The starting design is a 64-residue minibinder for ThsB, a TIR-like domain-containing Thoeris protein from Marispirochaeta. It has no well-defined position on the target, so none of its residues can be assigned a contact. All structures and outcomes here come from computation, and none from experiment.

Target: MGVYTSFQGRRALISPFRIHICYLQPIDQEYALLFQRLIRSDCLRCTDSSEITAGLPEAEVKDNHIRNAVATIVLVGPQTAASDQVDREIFASLMKTDRYLHTGLFGVLLPTCSAGSPSLVKRDIIPPRLADNLRSGFADLYLWREDAALVRAWFQRAVRKRDTILPDNRRPLLNPRPGHSFSFSFQKT

Starting design: MIKLRFKSKDPKKTAKLIVKNLKKFGIKAKISKVDENIIEVDIPEEEAFKIFSFGFVPDLEVIK

Modelled complex:
């Protein structure tokens, strides 16, 4: 996280910073790559959903992959809300561990969510944990835009809200794990 | 700013609920049109989809 000063009457997120990009793979991977290219000059490191091993406990997702990202960005396509993995990544972003606090959070509505023109947006297209945080005020949801200055402003807002508003992470995971040690030990070899 | 359009069977009642919730969340937006079945709201882009959190407006059209 960069340094800012409040005596100027404004706060600015100072480059470079870390982020996590959450999306439904492989369907929305092309948008994740476009988003990453758009913000490349501001971001020290992007991590994304493709780097996360399936089946990891949420605390390990947090500590190993999300870490100290300033914000998690959810790319919302037409099928994103039904994804267990997206829900788990949002959950992990919003939990804290001994090592890391919650990240900021915002969503970006992908052009693929349009059911024709103009864009008709149905509530159930929004991942439920993201929707909870639109209600809590912790998160925002934007339309897809290829405007780096605007996207930078989205990050600045997410960081300000991260520091002043508590996230709502009370909803149970979409598909809770039956046991947290069973499959993980076998998969690690 | 962007413009959101809502379809409503009772647009006057829906408009009052939108205004109440905009004040509740401190959103600087205004209703720009109320017709027989349509309400349009001009709202800052960064606040726009908080309207889904109002609970009574599950679907909306985003217009230019």
């Amino acid at each position: 996280m960069g340094v800012y000063t409040s005596f100027q009457g404004r706060r600015a997120l100072i480059s470079p910073f870390r982020i996590h990009i959450c999306y439904l793979q492989p369907i929305d991977q092309e948008y994740a790559l476009l988003f990453q290219r758009l913000i490349r000059s501001d971001c020290l490191r992007c991590t994304d959903s493709s780097e996360i091993t399936a089946g990891l406990p949420e605390a390990e997702v947090k500590d190993n992959h999300i870490r100290n990202a300033v914000a998690t960005i959810v790319l919302v396509g037409p099928q994103t809300a039904a994804s267990d993995q997206v829900d788990r990544e949002i959950f992990a972003s919003l939990m804290k561990t001994d090592r890391y606090l919650h990240t900021g959070l915002f969503g970006v509505l992908l052009p693929t969510c349009s059911a024709g023109s103009p864009s008709l947006v149905k509530r159930d297209i929004i991942p439920p944990r993201l929707a909870d945080n639109l209600r809590s005020g912790f998160a925002d949801l934007y339309l897809w835009r290829e405007d780096a200055a605007l996207v930078r402003a989205w990050f600045q807002r997410a960081v300000r809200k991260r520091d002043t508003i508590l996230p709502d992470n009370r909803r149970p995971l979409l598909n809770p794990r039956p046991g947290h040690s069973f499959s993980f030990s076998f998969q690690k070899t | 700013m962007i413009k959101l359009r809502f379809k409503s069977k009772d647009p006057k009642k829906t408009a009052k609920l939108i205004v109440k919730n905009l004040k509740k969340f401190g959103i600087k937006a205004k209703i720009s049109k109320v017709d027989e079945n349509i309400i349009e709201v001009d709202i800052p882009e960064e606040e726009a989809f908080k309207i889904f959190s109002f609970g009574f407006v599950p679907d909306l059209e985003v217009i230019k």

Each mutant is built on the incumbent, the best design so far, and compared with it. Substitutions are always in the binder.

## Mutant 1: F25R/A48P

F25 in helix 1 becomes arginine and A48 in helix 2 becomes proline; neither has a known partner. The mutant ranks worse and is dropped. Its position is still uncertain, so contacts explain nothing, though proline may disturb the helix.

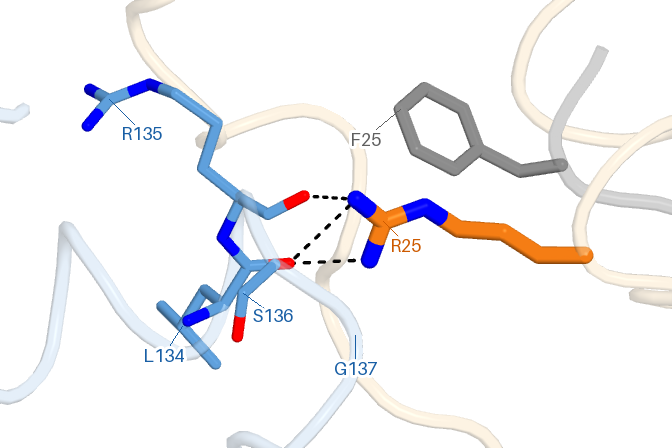
F25R near target L134 and R135, with the old side chain gray, the new one orange and target residues blue. These views use one predicted model apiece and draw its polar contacts as dashes; the text goes by what most predictions agree on, which may be fewer bonds.

## Mutant 2: F52D/P58D

Aspartate replaces F52 in helix 2 and P58 in the following loop, both without assigned contacts. The predicted effect is negative. No clear binding mode emerges, and trading nonpolar surface for charge may leave less to bury against the target.

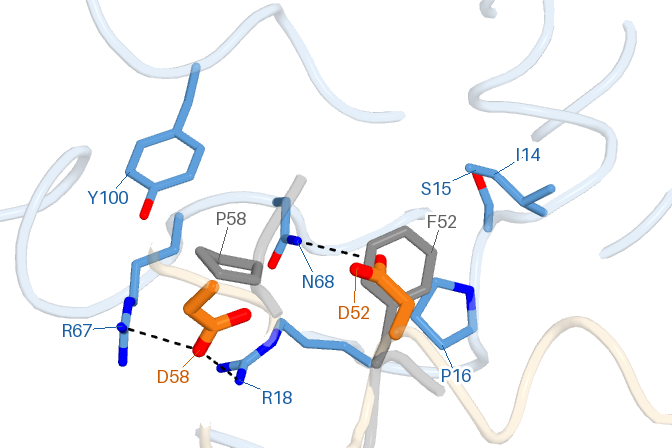
F52D/P58D near target R18, R67 and Y100, with the old binder overlaid on the new pose.

## Mutant 3: E46F/F49M/K50M/L60K

Helix 2 loses the charges of E46 and K50 and the ring of F49, while L60 in strand 4 becomes lysine. None has an established partner. Computed binding goes down, and with the binder still unplaced, the cause is unclear.

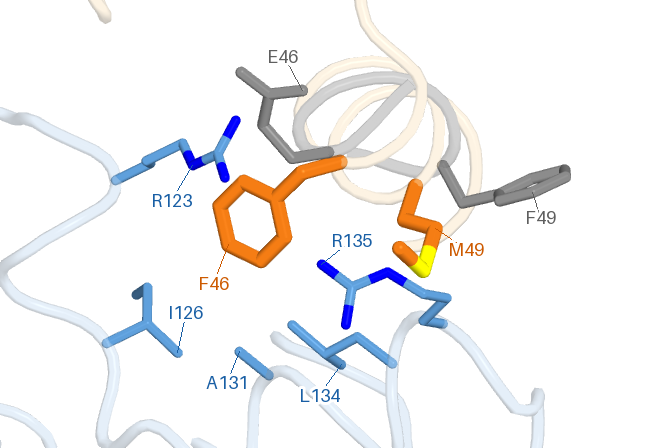
F49M and E46F near target R123, I126 and L134, with the old binder overlaid.

## Mutant 4: E46V/D59S/L60A/E61Q

This mutant neutralizes acids in helix 2 and strand 4 and trims L60 to alanine, again with no contacts to go by. It is expected to be a weaker binder. No reliable interface appears that could say why.

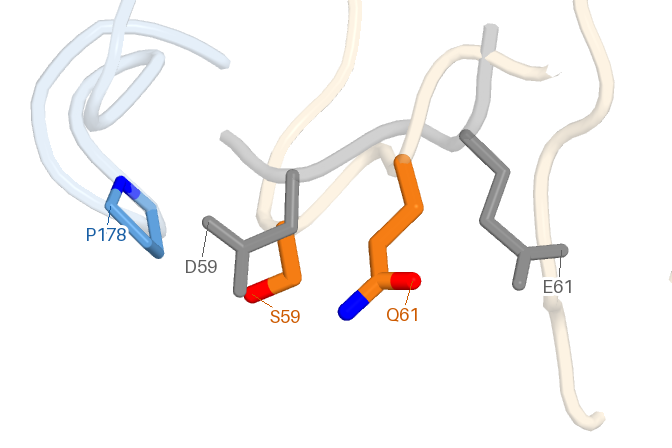
D59S and E61Q near target P178, with the old binder overlaid.

## Mutant 5: F49W/S53Q/L60H/V62I

Larger side chains replace F49 and S53 in helix 2, while strand 4 takes a histidine and an isoleucine. The old residues have no defined contacts. The combination is predicted to be harmful, and its placement remains unresolved. The starting design is still the incumbent.

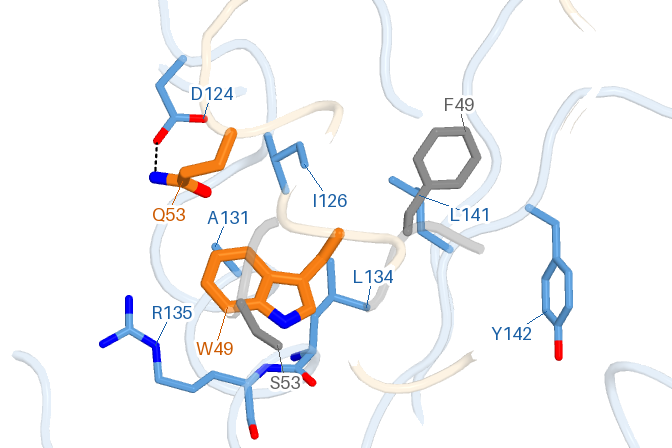
F49W and S53Q near target I126, L134 and L141.

## Mutant 6: D59E/L60F

In strand 4, the acid at 59 grows by one carbon and L60 becomes aromatic. Neither old residue has a known partner. The mutant ranks far better and becomes the incumbent.

The binder now has a defined site. E59 lies against target L120 and K122, while F60 rests on target V121 and forms a backbone-to-backbone hydrogen bond with it, as paired strands do. The ring and the longer acid probably help hold this pairing, but their contributions cannot be separated.

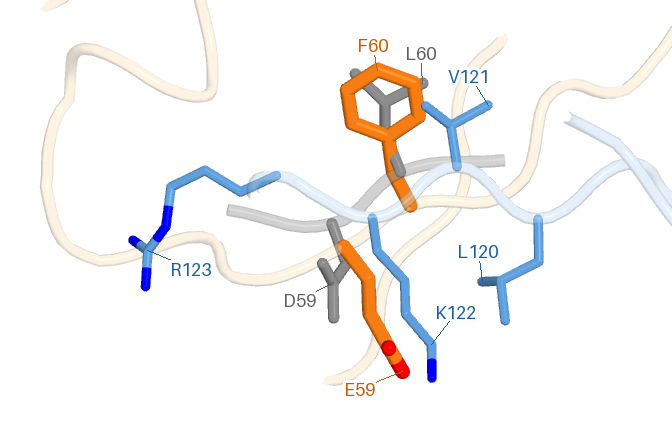
D59E/L60F beside target L120, V121, K122 and R123.

## Mutant 7: E45L/F49L

Both helix 2 residues become leucine. E45 forms a salt bridge with target R145, touches target L143 and hydrogen-bonds to its backbone. F49 sits among target L109, V121, I126, L141 and L143.

Computed binding goes down sharply, and the defined pose is lost. Leucine at 49 remains hydrophobic, whereas leucine at 45 can make neither polar interaction. That makes E45L the likelier cause, although it is not tested alone.

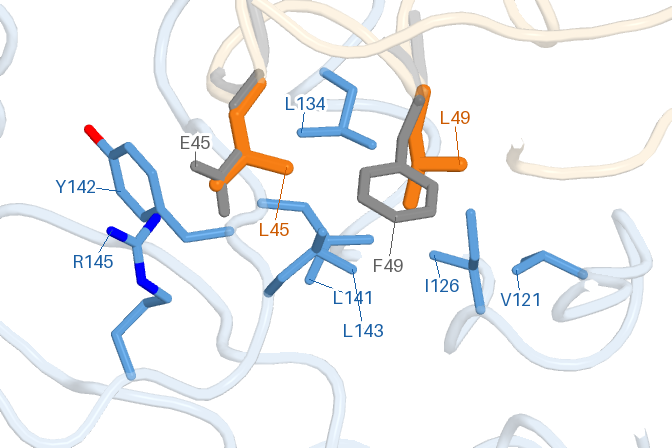
F49L and E45L overlaid on the earlier pose, near target L141, L143 and R145.

## Mutant 8: F49R/F52D

Charged residues replace two phenylalanines of helix 2. F49 occupies the hydrophobic patch around target L141, and F52 covers target V121, K122, R123 and I126. The predicted effect is strongly negative, with no dependable pose left. Burying charges against this largely nonpolar surface probably costs too much in lost hydration.

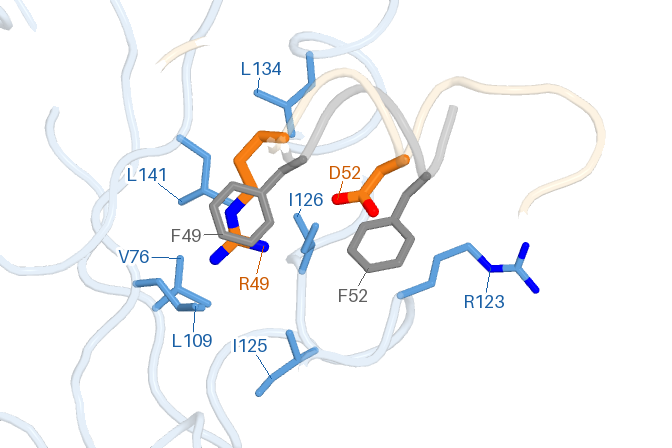
F49R/F52D overlaid on the earlier pose, near target L109, R123, I126 and L141.

## Mutant 9: F49H/I63V

Histidine replaces F49 in the hydrophobic patch, and I63 in strand 4, which has no consistent contact, shortens to valine. The mutant is expected to be a much weaker binder and no longer settles on the target. Histidine keeps a ring but adds polar nitrogens, a plausible mismatch for the target's aliphatic side chains here.

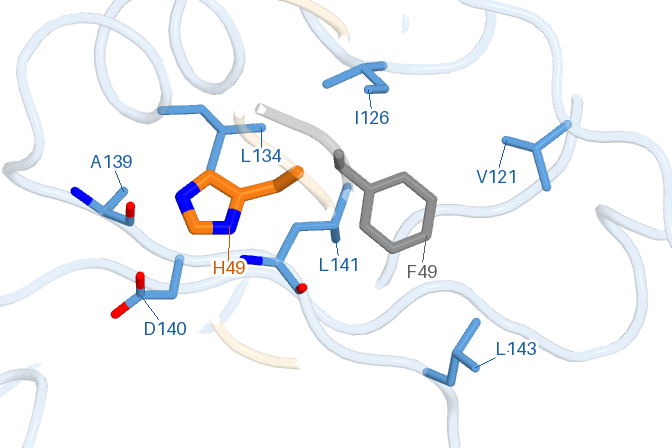
F49H overlaid on the earlier pose, near target V121, I126, L141 and L143.

## Mutant 10: F52I/V62I

Isoleucine replaces F52, which spans target V121 to R123 and I126, and V62, whose backbone pairs with target S119. The mutant ranks worse and is not kept.

I62 retains the backbone bond and adds packing with target S119, V121 and L143. Binder E46 now touches target R157, and G55 gains a backbone hydrogen bond to target R123. However, I52 and F49 both lose target I126, and E45 stops packing against target L143. The shorter reach of I52 may outweigh the gains.

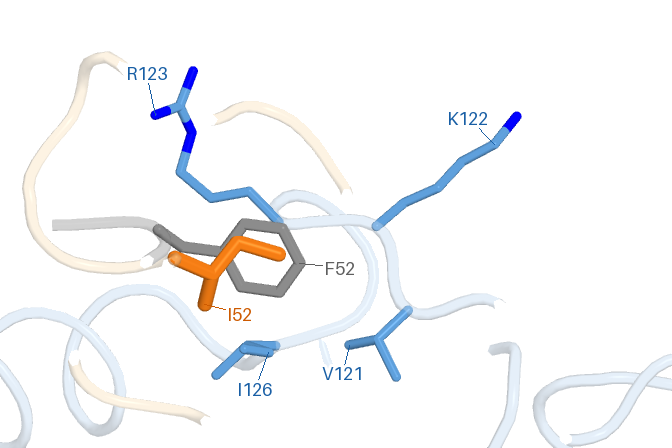
F52I beside target V121, K122, R123 and I126.

## Mutant 11: A48P/F52D

Within helix 2, proline replaces A48, which has no regular partner, and aspartate replaces F52, the cover for target V121 and I126. The pair is predicted to be very harmful, and the pose becomes uncertain. Either could be responsible: proline can break the helix, and aspartate cannot reproduce the ring's packing.

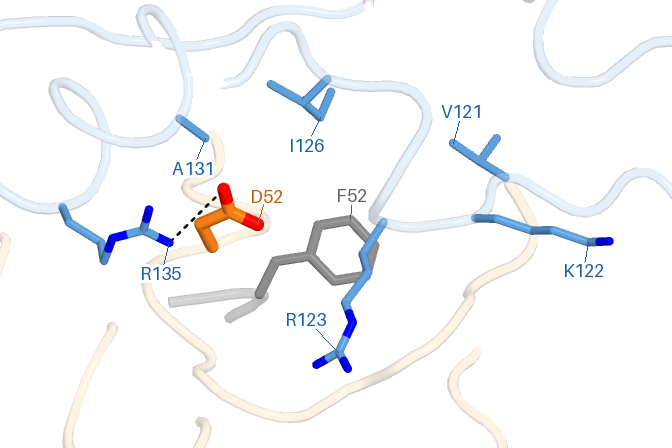
F52D near target V121, K122, R123 and I126.

## Mutant 12: F25M/K50I

F25 in helix 1 touches target R135. K50 in helix 2 leans on target L134, close to the like charges of target R157 and K161. Both become aliphatic.

Computed binding goes down steeply, and the binder loses its placement. Removing a repulsion might have helped, so the contacts do not readily explain this. The branched isoleucine may fit this helix position poorly.

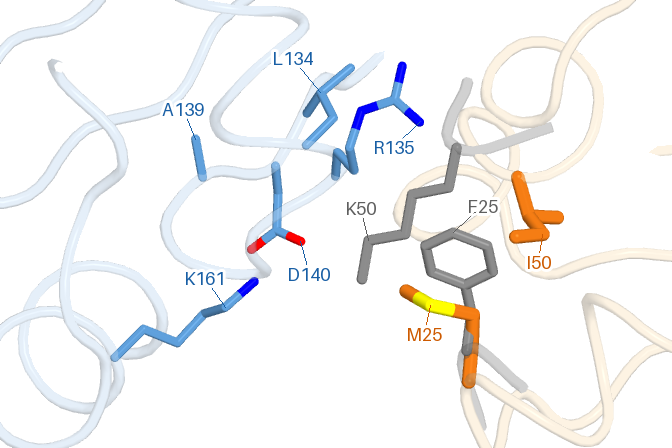
K50I and F25M overlaid on the earlier pose, near target L134, R135, D140 and K161.

## Mutant 13: E46Q/G55R

E46, which lies against target Y142, loses its charge. G55, a loop residue that only grazes target R123, becomes arginine. The mutant ranks far worse and has no clear pose. Both substitutions make the binder more positive near target R123 and R157, which may cause repulsion, and the loop may also need glycine's flexibility.

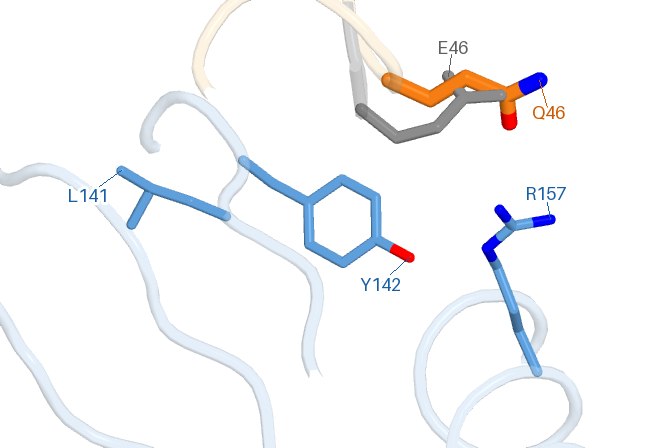
E46Q near target L141, Y142 and R157.

## Mutant 14: E45Q/F49H

Glutamine replaces E45, the salt-bridge partner of target R145, and histidine replaces F49 in the hydrophobic patch. The predicted effect is strongly negative, and no reliable contacts remain. Glutamine can still hydrogen-bond but lacks the charge, and histidine is again polar for its surroundings; both may contribute.

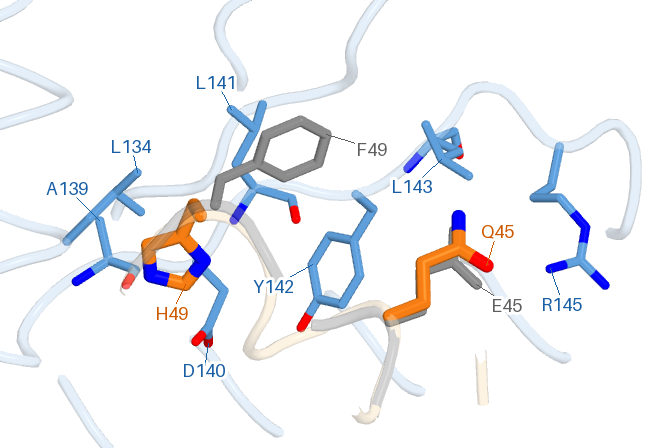
F49H and E45Q overlaid on the earlier pose, near target L141, L143 and R145.

## Mutant 15: G55Q/V62A

G55, in marginal contact with target R123, gains a side chain, while V62, backbone-paired with target S119, shrinks. This is expected to be a far weaker binder, and its position is undefined. Alanine can still make backbone bonds but favors strands less than valine does. Losing the loop glycine is another possible cause.

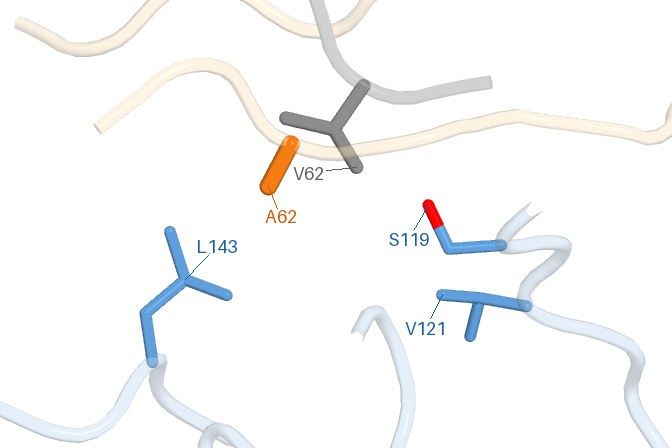
V62A near target S119, V121 and L143.

## Mutant 16: F25R/I43V/F49L/V62I

F25 touches target R135, and I43 in strand 3 has no lasting target contact. F49 fills the hydrophobic patch, and V62 pairs with target S119. Computed binding goes up, and this mutant becomes the incumbent with all four substitutions.

L49 keeps target L109, L141 and L143, gives up V121 and I126, and adds Y142. I62 keeps its backbone bond and packs against target V121 and L143. R25 only brushes target L134, and V43 stays out of the interface. Binder K50 leaves target L134 for a salt bridge with target D140, while binder S53 takes over the L134 contact.

A smaller residue at 49 and a larger one at 62 may share the patch better. F25R, F49L and V62I each appeared in a lower-ranked mutant, so their predicted value seems to depend on context, and none earns the credit alone.

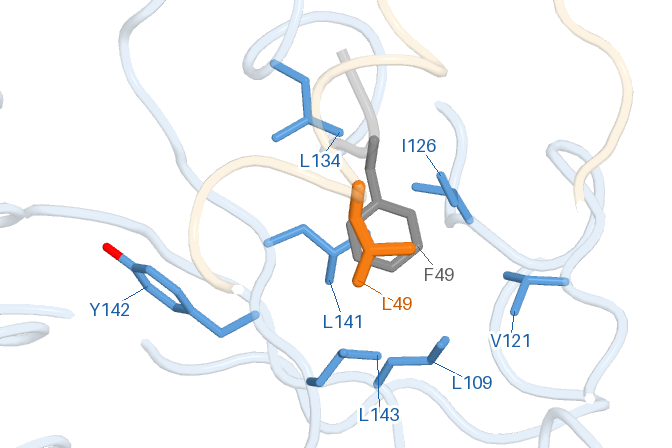
F49L among target L109, V121, L141, Y142 and L143.

## Mutant 17: E46D/I62Q

E46, against target Y142, is shortened, and I62, against target V121 and L143, turns polar. The substitutions are predicted to be very harmful, leaving no settled pose. Glutamine probably suits those nonpolar neighbors poorly, and aspartate may both reach less far and weaken helix 2.

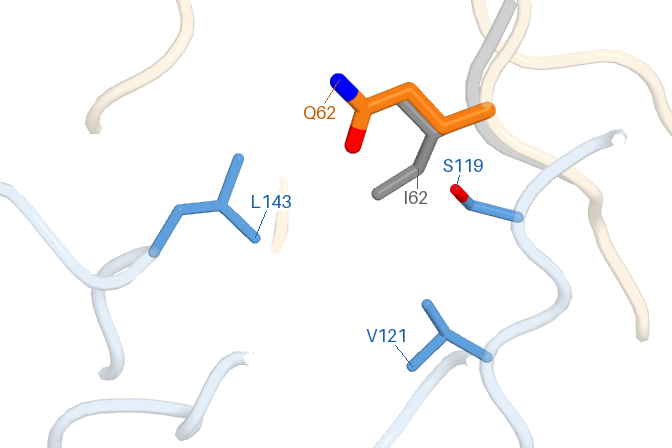
I62Q overlaid on the earlier pose, near target S119, V121 and L143.

## Mutant 18: F52D/K64R

Aspartate replaces F52, which still covers target V121, K122, R123 and I126. The terminal K64, with no persistent contact, becomes arginine. The mutant ranks far worse, and the defined interface disappears. K64R is conservative, so losing the ring is the likelier cause, despite the positive target residues nearby.

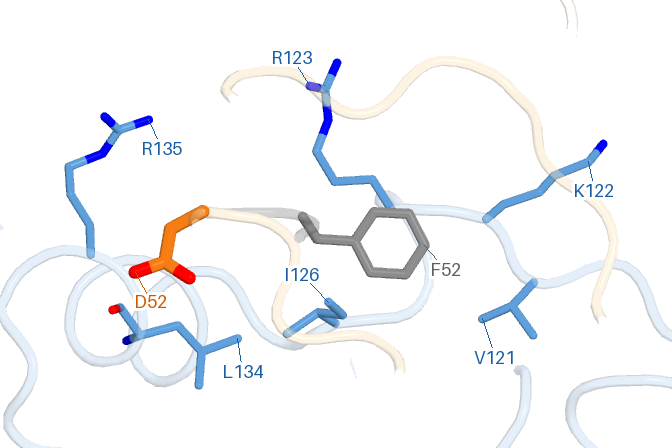
F52D overlaid on the earlier pose, near target V121, K122, R123 and I126.

## What the target wants

The best design overall is mutant 16, which carries F25R/I43V/F49L/D59E/L60F/V62I relative to the start. It ranks far better than the starting design and has a well-defined predicted interface.

Final design: MIKLRFKSKDPKKTAKLIVKNLKKRGIKAKISKVDENIIEVDVPEEEALKIFSFGFVPEFEIIK

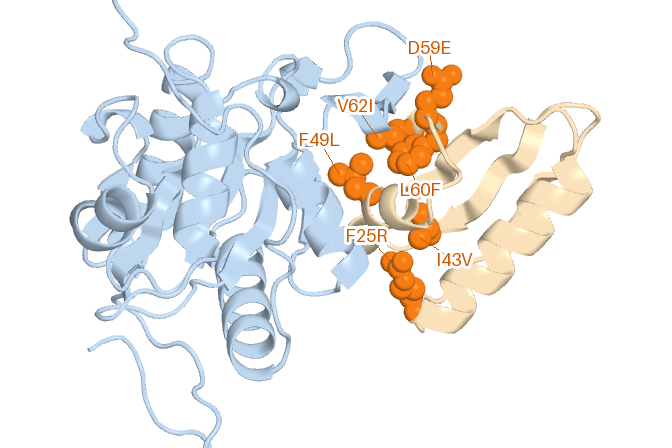
The final complex, with the target pale blue, the binder pale orange and side chains that differ from the start as orange spheres.

The predictions favor a binder strand paired with target S119 to K122. Binder F60 and I62 supply backbone hydrogen bonds and hydrophobic packing, E59 lies along target L120 and K122, and E61 touches target P118. The preceding loop hydrogen-bonds to target R123 through the backbone of G55, V57 and P58.

Alongside it, helix 2 should present a hydrophobic residue at 49 to target L109, L141 and L143, with leucine in the best combination, and phenylalanine at 52 to target V121 and I126. Complementary charges line the rim: binder E45 with target R145, E47 with target R157, and K50 with target D140. Binder E46 rests on target Y142.

The predictions argue against polar or charged residues at 49, 52 and 62, neutralizing E45, replacing G55, and putting proline in helix 2. Every mutant combines substitutions, so these position-by-position preferences remain inferences.